Binding the surface of a Pantoea YrhA family protein

The surface our binder covers on the YrhA family protein from Pantoea is built largely of loops and strands, with some help from helices. It is rich in acidic side chains, mixed with arginines, small polar residues and hydrophobic groups.

The target sequence: MLDTEMSGVINNTVDLAQKLGYPVNPPCKEPKPVEGITGDLKAELQSFWSQYLEFVASVDGFSIDGFSIFGLASHGDELNGLAEYNAELSGTESAEEGNRGFIWIGTSGTDWYVYNIPANSWEIRDRIAIDEVYDSFTNFRDLLMSILNRIKEANDLA

The starting design, a helical minibinder of 64 residues: SQLEEDRAIVAEFSRAFDRAVRTGDLEAFKRAIPPRERRRAIRNTGFEPDRRAVDRLIRAAYRQ

Backbone model:
């Protein structure tokens, strides 16, 4: 059973996607932690997985008006899910250096959405100058609501 | 006007971004184009940087 606050986030995601004419992704079929993100499932990742999986179990990511949260699977024309994107960004050439502190969870034209592992925080950072932090949240649902509110603002919705 | 200033910032950003992509020098780009001003200018003008070019720049910066 979904947390009541996460249920609100999911309803807002579905309503906004439908209102703006974007497809609603189906629930992830097997919502479980995946390998290839940080190499293993450490205790400090339990907070990430419990919150991320709660969302994708109902809506496996989204891509609305250029604002995206990666699902566990690829959808539509999207070629990458969470694991593939993180493998590509960490790369085989710099995995130990590049992603030692982040899980990359989504993007917009101006922003990266990340989970900061040492800080245990969900963050909005600059799309290009990644060390510039615009917002930090203690839980995923607040990050998601911030993104959804930005989508509404960009489309002149209440 | 703020919109005309934002368009000028985006034009300058486009040139600086192309150079950063070619050289892999993210730090020089960050010094030339302040992130918060660039963010506002992009949002106000609707300019969207190429996602794959941005990803390549990030990977190049991490290989230093």
């Amino acid at each position: 059973m979904l947390d009541t606050e996460m249920s609100g986030v999911i309803n807002n995601t579905v309503d906004l996607a439908q209102k703006l004419g974007y497809p609603v992704n189906p629930p992830c079929k097997e919502p479980k932690p995946v390998e290839g993100i940080t190499g293993d499932l450490k205790a400090e990742l339990q907070s990430f997985w419990s919150q991320y999986l709660e969302f994708v179990a109902s809506v496996d990511g989204f891509s609305i008006d250029g604002f995206s949260i990666f699902g566990l699977a690829s959808h539509g024309d999207e070629l990458n899910g969470l694991a593939e994107y993180n493998a590509e960004l960490s790369g085989t050439e710099s995995a130990e250096e590049g992603n030692r502190g982040f899980i990359w969870i989504g993007t917009s034209g101006t922003d990266w959405y990340v989970y900061n592992i040492p800080a245990n925080s969900w963050e909005i950072r600059d799309r290009i100058a990644i060390d510039e932090v615009y917002d930090s949240f203690t839980n995923f649902r607040d990050l998601l609501m911030s993104i959804l509110n930005r989508i509404k603002e960009a489309n002149d919705l209440a | 006007s703020q919109l005309e200033e934002d368009r000028a910032i985006v034009a300058e950003f486009s040139r600086a971004f192309d150079r950063a992509v070619r050289t892999g020098d993210l730090e020089a780009f960050k010094r030339a184009i302040p992130p918060r001003e660039r963010r506002r200018a992009i949002r106000n003008t609707g300019f969207e940087p190429d996602r794959r070019a941005v990803d390549r720049l990030i990977r190049a910066a991490y290989r230093q």

At the outset, the binder's Phe13, Phe17 and Phe29 gather around Ile128 in a target loop. The binder's third helix presents arginines to the target's Asp111, Asp126 and Glu132, and its fourth helix runs past the target's Arg127 and Glu88.

Every structure and effect here comes from a computed prediction of the interface, not from measurement. Each variant makes one substitution in the binder and is compared with the baseline, the best design up to that point.

Q: Does Arg59 to Phe weaken the interaction between the binder and the target?

A: No, the predicted interaction tightens. Arg59, in the fourth helix, forms a salt bridge with the target's Glu88. Phenylalanine gives up that charge pairing but still rests against Glu88 and also reaches its neighbour Leu89, while the binder's Lys30 loses touch with the target's Ala129. Covering the leucine with a hydrophobic ring is probably worth more than the salt bridge. Phe59 joins the baseline.

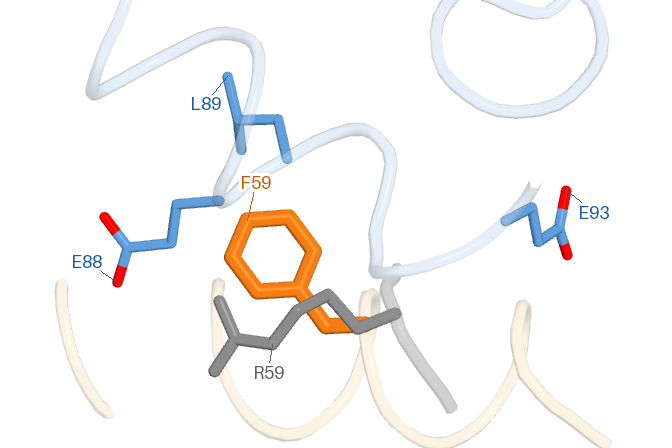
Arg59 to Phe, with the old side chain in gray, the new one in orange, and the target's Glu88, Leu89 and Glu93 in blue. The close-ups each come from a single predicted structure, whose polar contacts are dashed; the text goes by what most predictions agree on, which may be fewer bonds.

Q: Does Arg43 to Gln hurt binding?

A: No, modelled binding is essentially unchanged. Arg43, in the third helix, pairs with the target's Asp111 but also lies near the positive charge of the target's Arg150. Glutamine removes both attraction and repulsion, stays against Arg150, and hydrogen bonds to the target's Thr110. The gains and losses may cancel, and we keep Arg43.

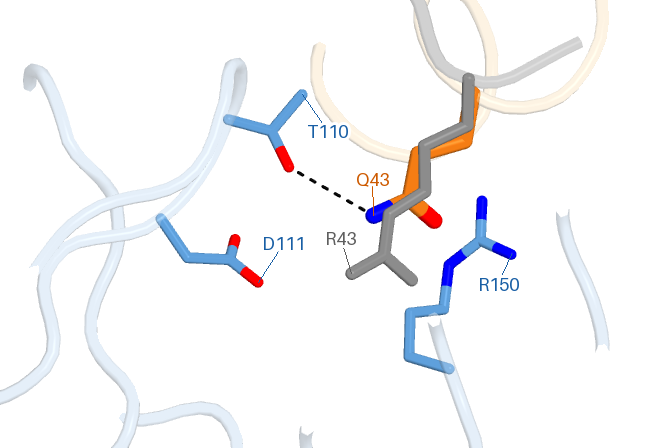
Arg43 to Gln, beside the target's Thr110, Asp111 and Arg150.

Q: If we introduce Tyr62 to Leu, should we expect the binder to improve?

A: No, expect no meaningful change. Tyr62, late in the fourth helix, touches the target's Ile130 and has a backbone hydrogen bond with the target's Arg100. Leucine retains only the Ile130 contact, which suggests that the hydrogen bond adds little. Tyr62 stays.

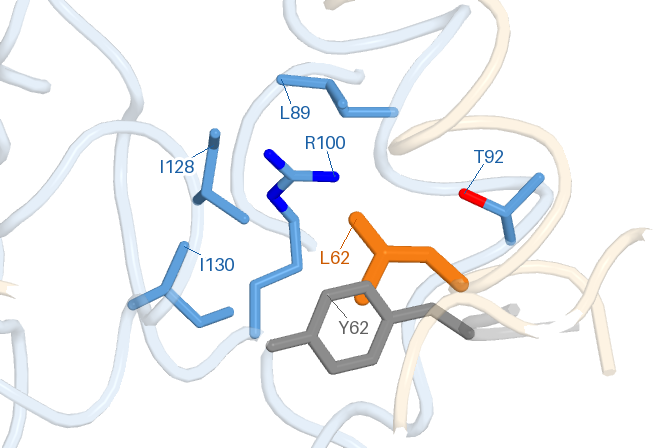
Tyr62 to Leu, with target residues including Leu89, Arg100 and Ile130.

Q: Does Asp55 to Thr affect how the binder binds the target?

A: It seems to: predicted binding weakens. From the fourth helix, Asp55 makes a salt bridge with the target's Arg127. Uncharged threonine only grazes that arginine, and the binder's Arg51 stops leaning on it too. The lost charge pairing is the likely cost, so we hold on to Asp55.

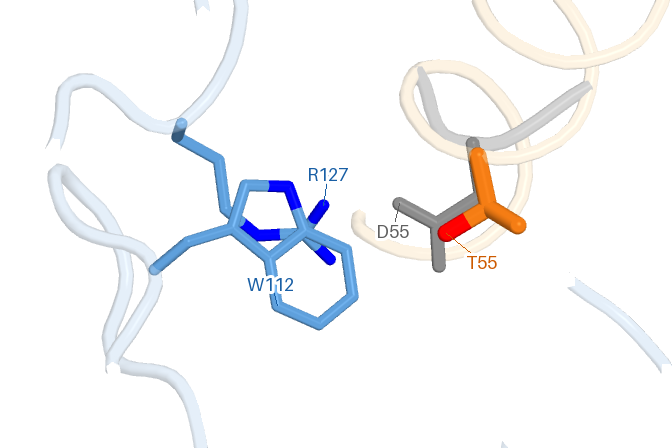
Asp55 to Thr, next to the target's Trp112 and Arg127.

Q: Good or bad for binding: Arg51 to Glu?

A: Neither, by the prediction. Arg51, early in the fourth helix, puts its positive charge beside the target's Arg127. Glutamate turns that encounter into a salt bridge and adds a hydrogen bond to the backbone of the target's Gly109. The chemistry looks better, so the contacts do not explain the flat result. The baseline is unchanged.

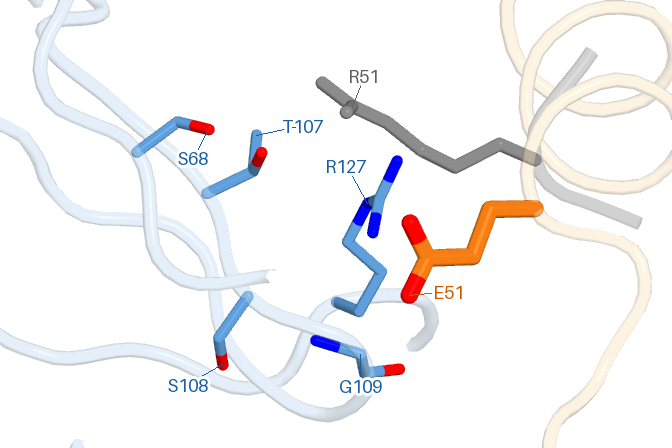
Arg51 to Glu, among the target's Thr107, Ser108, Gly109 and Arg127.

Q: Does Pro35 to Val weaken the interaction?

A: Yes, it greatly weakens the predicted interaction. Pro35, in the third helix, nestles against the target's Asp126, Ala129 and Glu132, and has a backbone hydrogen bond with the target's Tyr134. With valine, the binder cannot be placed reliably, so we have no new contacts to trust. Proline's compact ring and restricted backbone may be what seat this helix. We keep Pro35.

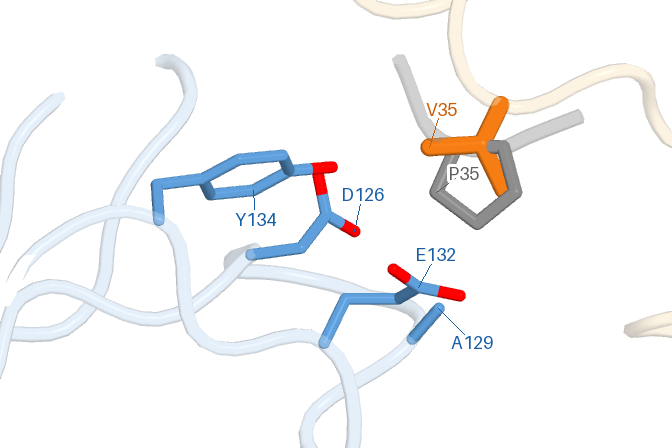
Pro35 to Val, with the target's Asp126, Ala129, Glu132 and Tyr134.

Q: Does Arg63 to Thr hurt binding?

A: Yes, it hurts computed binding. Arg63, near the binder's C terminus, only brushes the target's Glu88 and Gly91, and threonine brushes Gly91 alone. Such faint contacts hardly account for the decline, though a longer-range attraction to Glu88 could be lost. Arg63 remains.

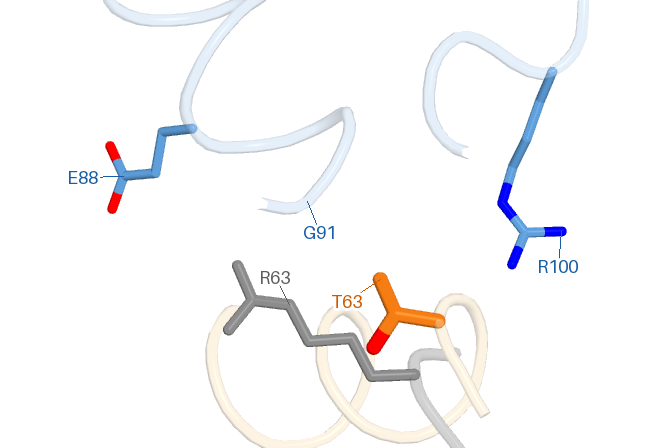
Arg63 to Thr, near the target's Glu88, Gly91 and Arg100.

Q: If we introduce Ile58 to Leu, should we expect an improvement?

A: No, expect about the same binding. This fourth-helix position trades the target's Ile128 for the target's Trp112. Meanwhile the binder's Phe59 picks up the target's Tyr85, and the binder's Arg51 ceases to press on the target's Arg127. One set of contacts appears about as useful as the other, and Ile58 stays.

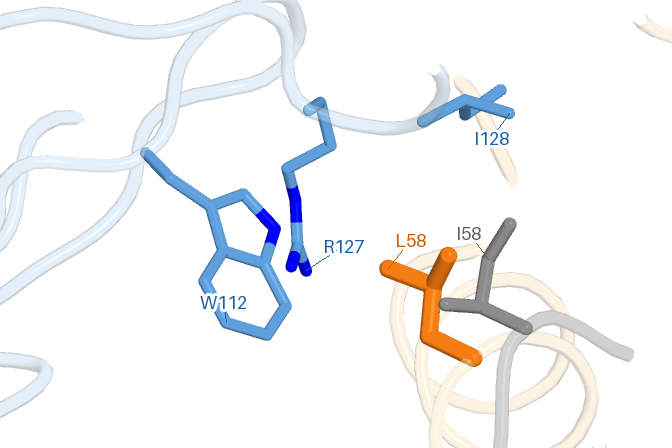
Ile58 to Leu, with the target's Trp112, Arg127 and Ile128.

Q: Can you tell whether Tyr62 to Trp affects binding?

A: It doesn't appear to, in the prediction. The larger ring keeps the target's Ile130, adds the target's Trp104, and lies against the target's Arg100 without the earlier hydrogen bond. Since leucine also makes little difference, this position seems to accept various bulky side chains. We continue with Tyr62.

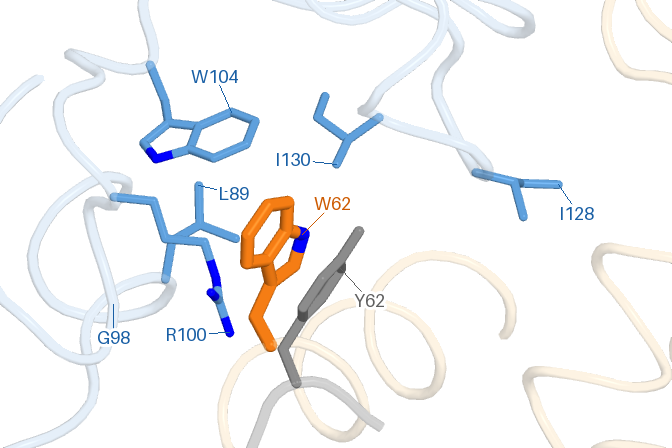
Tyr62 to Trp, with target residues including Arg100, Trp104 and Ile130.

Q: Good or bad for binding: Lys30 to Thr?

A: Neither good nor bad, as modelled. In the baseline, Lys30 of the second helix scarcely reaches the target's Ile128. Threonine sits more snugly against it, and the binder's Arg63 gains contact with the target's Thr92. These additions are apparently too minor to matter, and Lys30 is retained.

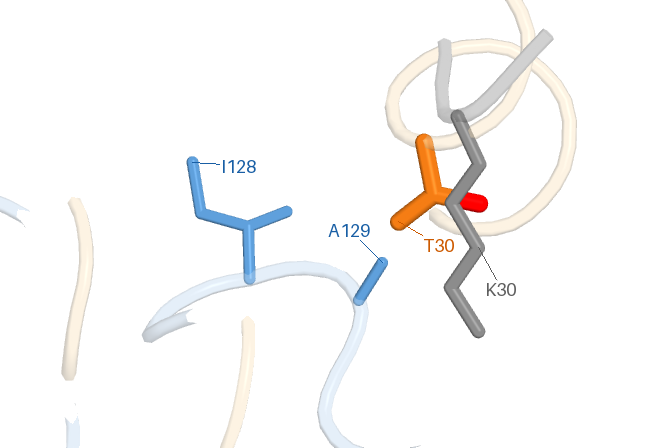
Lys30 to Thr, beside the target's Ile128 and Ala129.

Q: Does Phe59 to Leu weaken the interaction with the target?

A: Yes, the modelled interaction weakens. Phenylalanine spans the target's Glu88 and Leu89, whereas leucine meets Leu89 only. Recall that arginine here meets Glu88 only. Together the variants suggest that being hydrophobic is not enough, and that a broad ring covers this target helix better. Phe59 keeps its place.

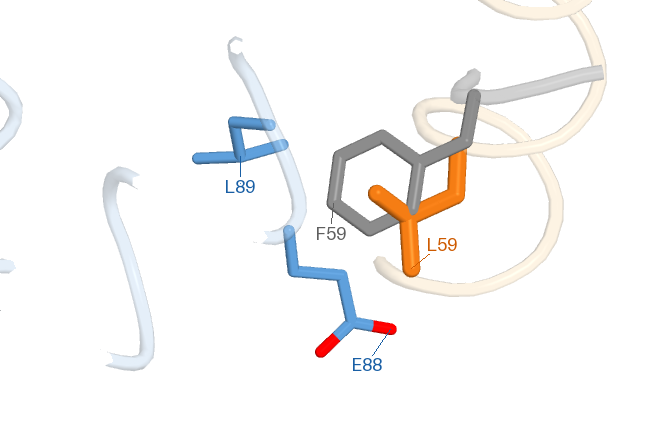
Phe59 to Leu, facing the target's Glu88 and Leu89.

Q: Does Phe29 to Met hurt binding?

A: No, predicted binding is essentially unchanged. Either side chain reaches from the second helix to the target's Ile128, and with methionine the binder's Lys30 regains the target's Ala129. Here a flexible hydrophobic chain seems to serve as well as a ring. The baseline keeps Phe29.

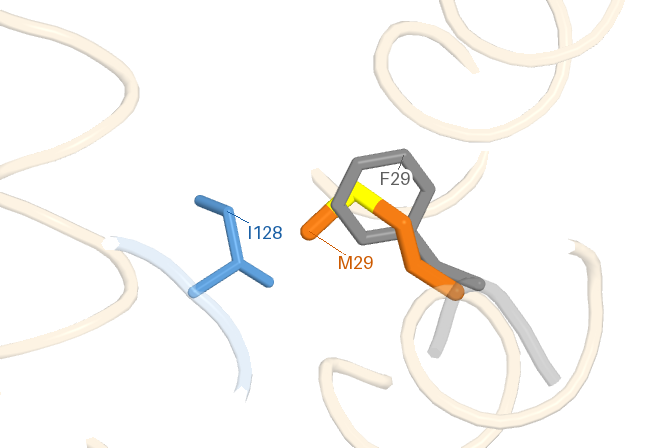
Phe29 to Met, next to the target's Ile128.

Q: If we introduce Arg38 to Pro, should we expect the binder to improve?

A: No, expect a steep decline. Arg38, in the third helix, forms a salt bridge with the target's Asp126 and lies along the target's Ile128. The proline variant has no dependable position on the target. It removes the charge and may also distort the helix, and this variant alone cannot separate those causes. Arg38 stays.

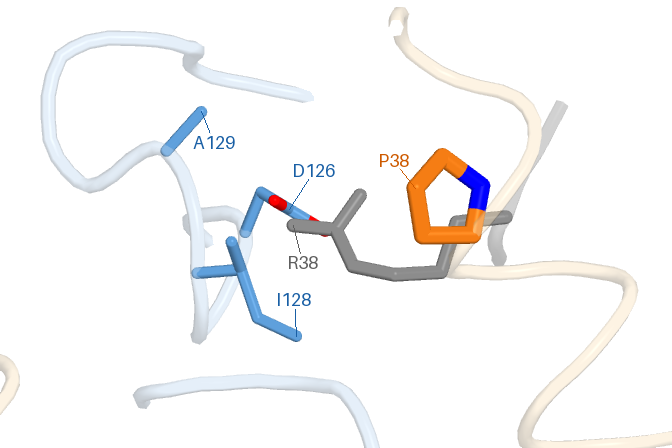
Arg38 to Pro, with the target's Asp126, Ile128 and Ala129.

Q: Does Arg39 to Ile affect how the binder binds?

A: It seems to: computed binding weakens sharply. Arg39, also in the third helix, pairs with the target's Asp111 and touches the target's Thr110 and Tyr134. With isoleucine, the arrangement of the complex becomes uncertain. A short, branched hydrocarbon presumably supplies neither the reach nor the charge this site calls for. We retain Arg39.

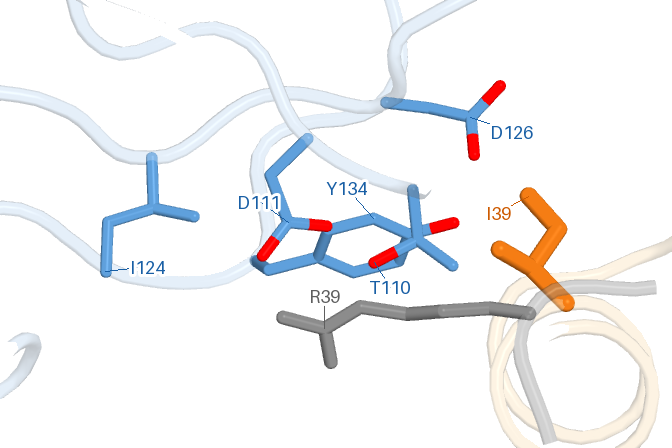
Arg39 to Ile, laid onto the earlier design's pose, with the target's Thr110, Asp111 and Tyr134.

Q: Good or bad for binding: Arg38 to Tyr?

A: Very bad, according to the prediction. Tyrosine is large and can donate a hydrogen bond, but it cannot reproduce arginine's salt bridge to the target's Asp126, and no convincing bound arrangement emerges. Bulk alone seems a poor replacement, so Arg38 remains.

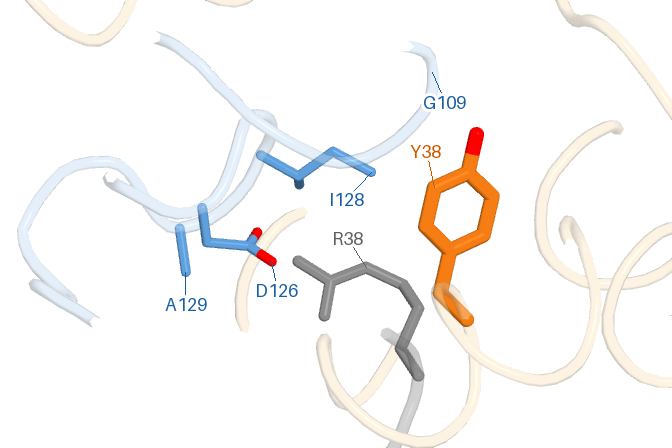
Arg38 to Tyr, near the target's Gly109, Asp126, Ile128 and Ala129.

Q: Does Arg38 to Ile weaken the interaction?

A: Yes, the predicted interaction is far weaker. Isoleucine could in principle suit the target's Ile128, but it offers no charge to the target's Asp126, and the binder's placement is again unresolved. Proline, tyrosine and isoleucine differ widely yet fare alike, which points to loss of the long, positive side chain as the shared cause. We keep Arg38.

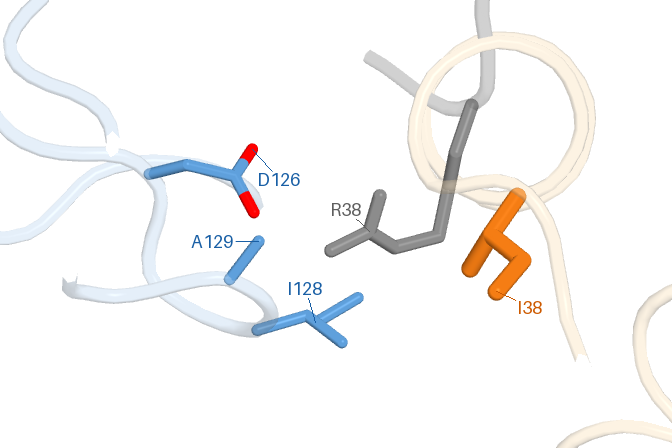
Arg38 to Ile, beside the target's Asp126, Ile128 and Ala129.

Q: Does Val54 to Leu hurt binding?

A: No, it is predicted to help. In the baseline, Val54 of the fourth helix touches the target's Ile128, and the longer leucine extends to the target's Arg127 as well. Its neighbours adjust: the binder's Lys30 settles against Ile128, the binder's Ile58 shifts from Ile128 to the target's Trp112, and the binder's Phe59 meets the target's Tyr85. The binder's Arg51 also moves away from the like charge of Arg127.

Several of these shifts appear in earlier variants without benefit, so leucine's fuller fit against the target loop is a plausible source of the gain. Leu54 joins Phe59 in the baseline.

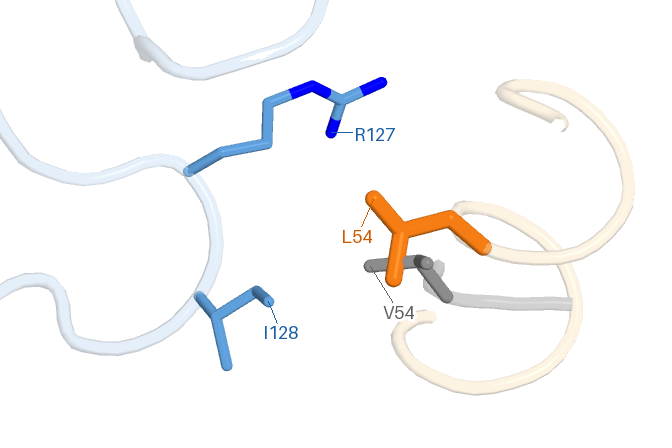
Val54 to Leu, with the target's Arg127 and Ile128.

Q: If we introduce Pro35 to Arg, should we expect better binding?

A: No, expect a large decline. A positive charge might seem attractive beside the target's Asp126 and Glu132, both of which proline touches, yet this variant yields no trustworthy complex. As with valine, the likely loss is proline's shape and backbone constraint. Pro35 stays.

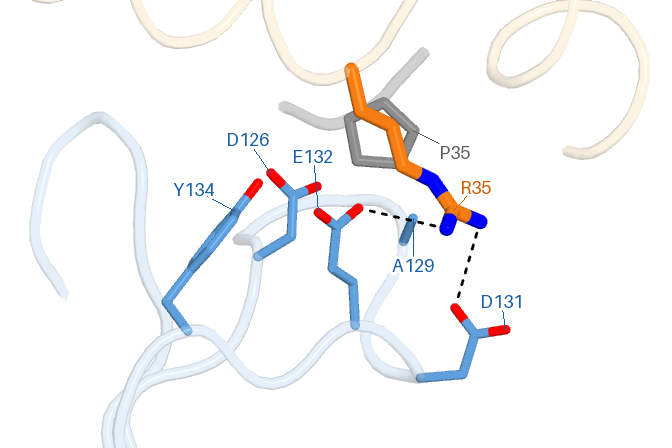
Pro35 to Arg, among the target's Asp126, Ala129, Asp131, Glu132 and Tyr134.

Q: Can you tell whether Arg51 to Gln affects binding?

A: It seems to: predicted binding improves greatly. In the current baseline, Arg51 hydrogen bonds to the backbone of the target's Gly66 and rests on that residue and the target's Ser108. Glutamine preserves the backbone bond and the Ser108 contact, adds hydrogen bonds to the target's Thr107 and Arg127, and lies against the target's Gly109. The binder's Arg52 also comes up against the target's Glu78.

A neutral amide both donates and accepts hydrogen bonds, which probably suits this polar site. Simple relief of repulsion is a weaker explanation, since Arg51 has already left Arg127. Glutamate brings no gain here, but it is tested without Leu54, so the comparison is imperfect. Gln51 is carried forward.

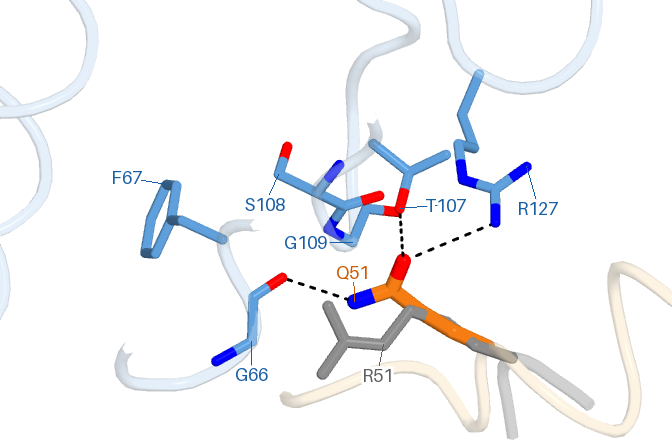
Arg51 to Gln, with the target's Gly66, Thr107, Ser108, Gly109 and Arg127.

The best design overall combines Arg59 to Phe, Val54 to Leu and Arg51 to Gln. It is predicted to bind far better than the starting design, and its interface is modelled with confidence.

Its sequence: SQLEEDRAIVAEFSRAFDRAVRTGDLEAFKRAIPPRERRRAIRNTGFEPDQRALDRLIFAAYRQ

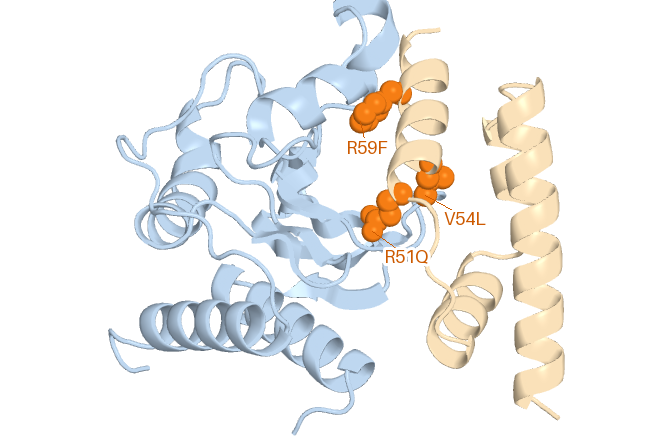
The whole final complex, with the target in pale blue, the binder in pale orange, and the side chains that differ from the start as orange spheres.

So what does this target want from a binder? On the binder's third helix, the predictions favor proline at 35 and arginines at 38 and 39, which meet the target's Asp126 and Asp111 respectively. On the fourth helix, they favor glutamine at 51 for hydrogen bonding, leucine at 54 against the target's Arg127 and Ile128, aspartate at 55 to pair with that arginine, and an aromatic ring at 59 across the target's Tyr85, Glu88 and Leu89. They also prefer arginine to threonine at 63, where the final design makes a salt bridge with the target's Glu88.

Binder positions 29, 30, 43, 58 and 62 tolerate the substitutions tried, and extra contacts there bring no predicted reward. Above all, the predictions argue against replacing the binder's Pro35, Arg38 or Arg39, and after that against removing the charge at 55 or 63 or trading the ring at 59 for a smaller side chain.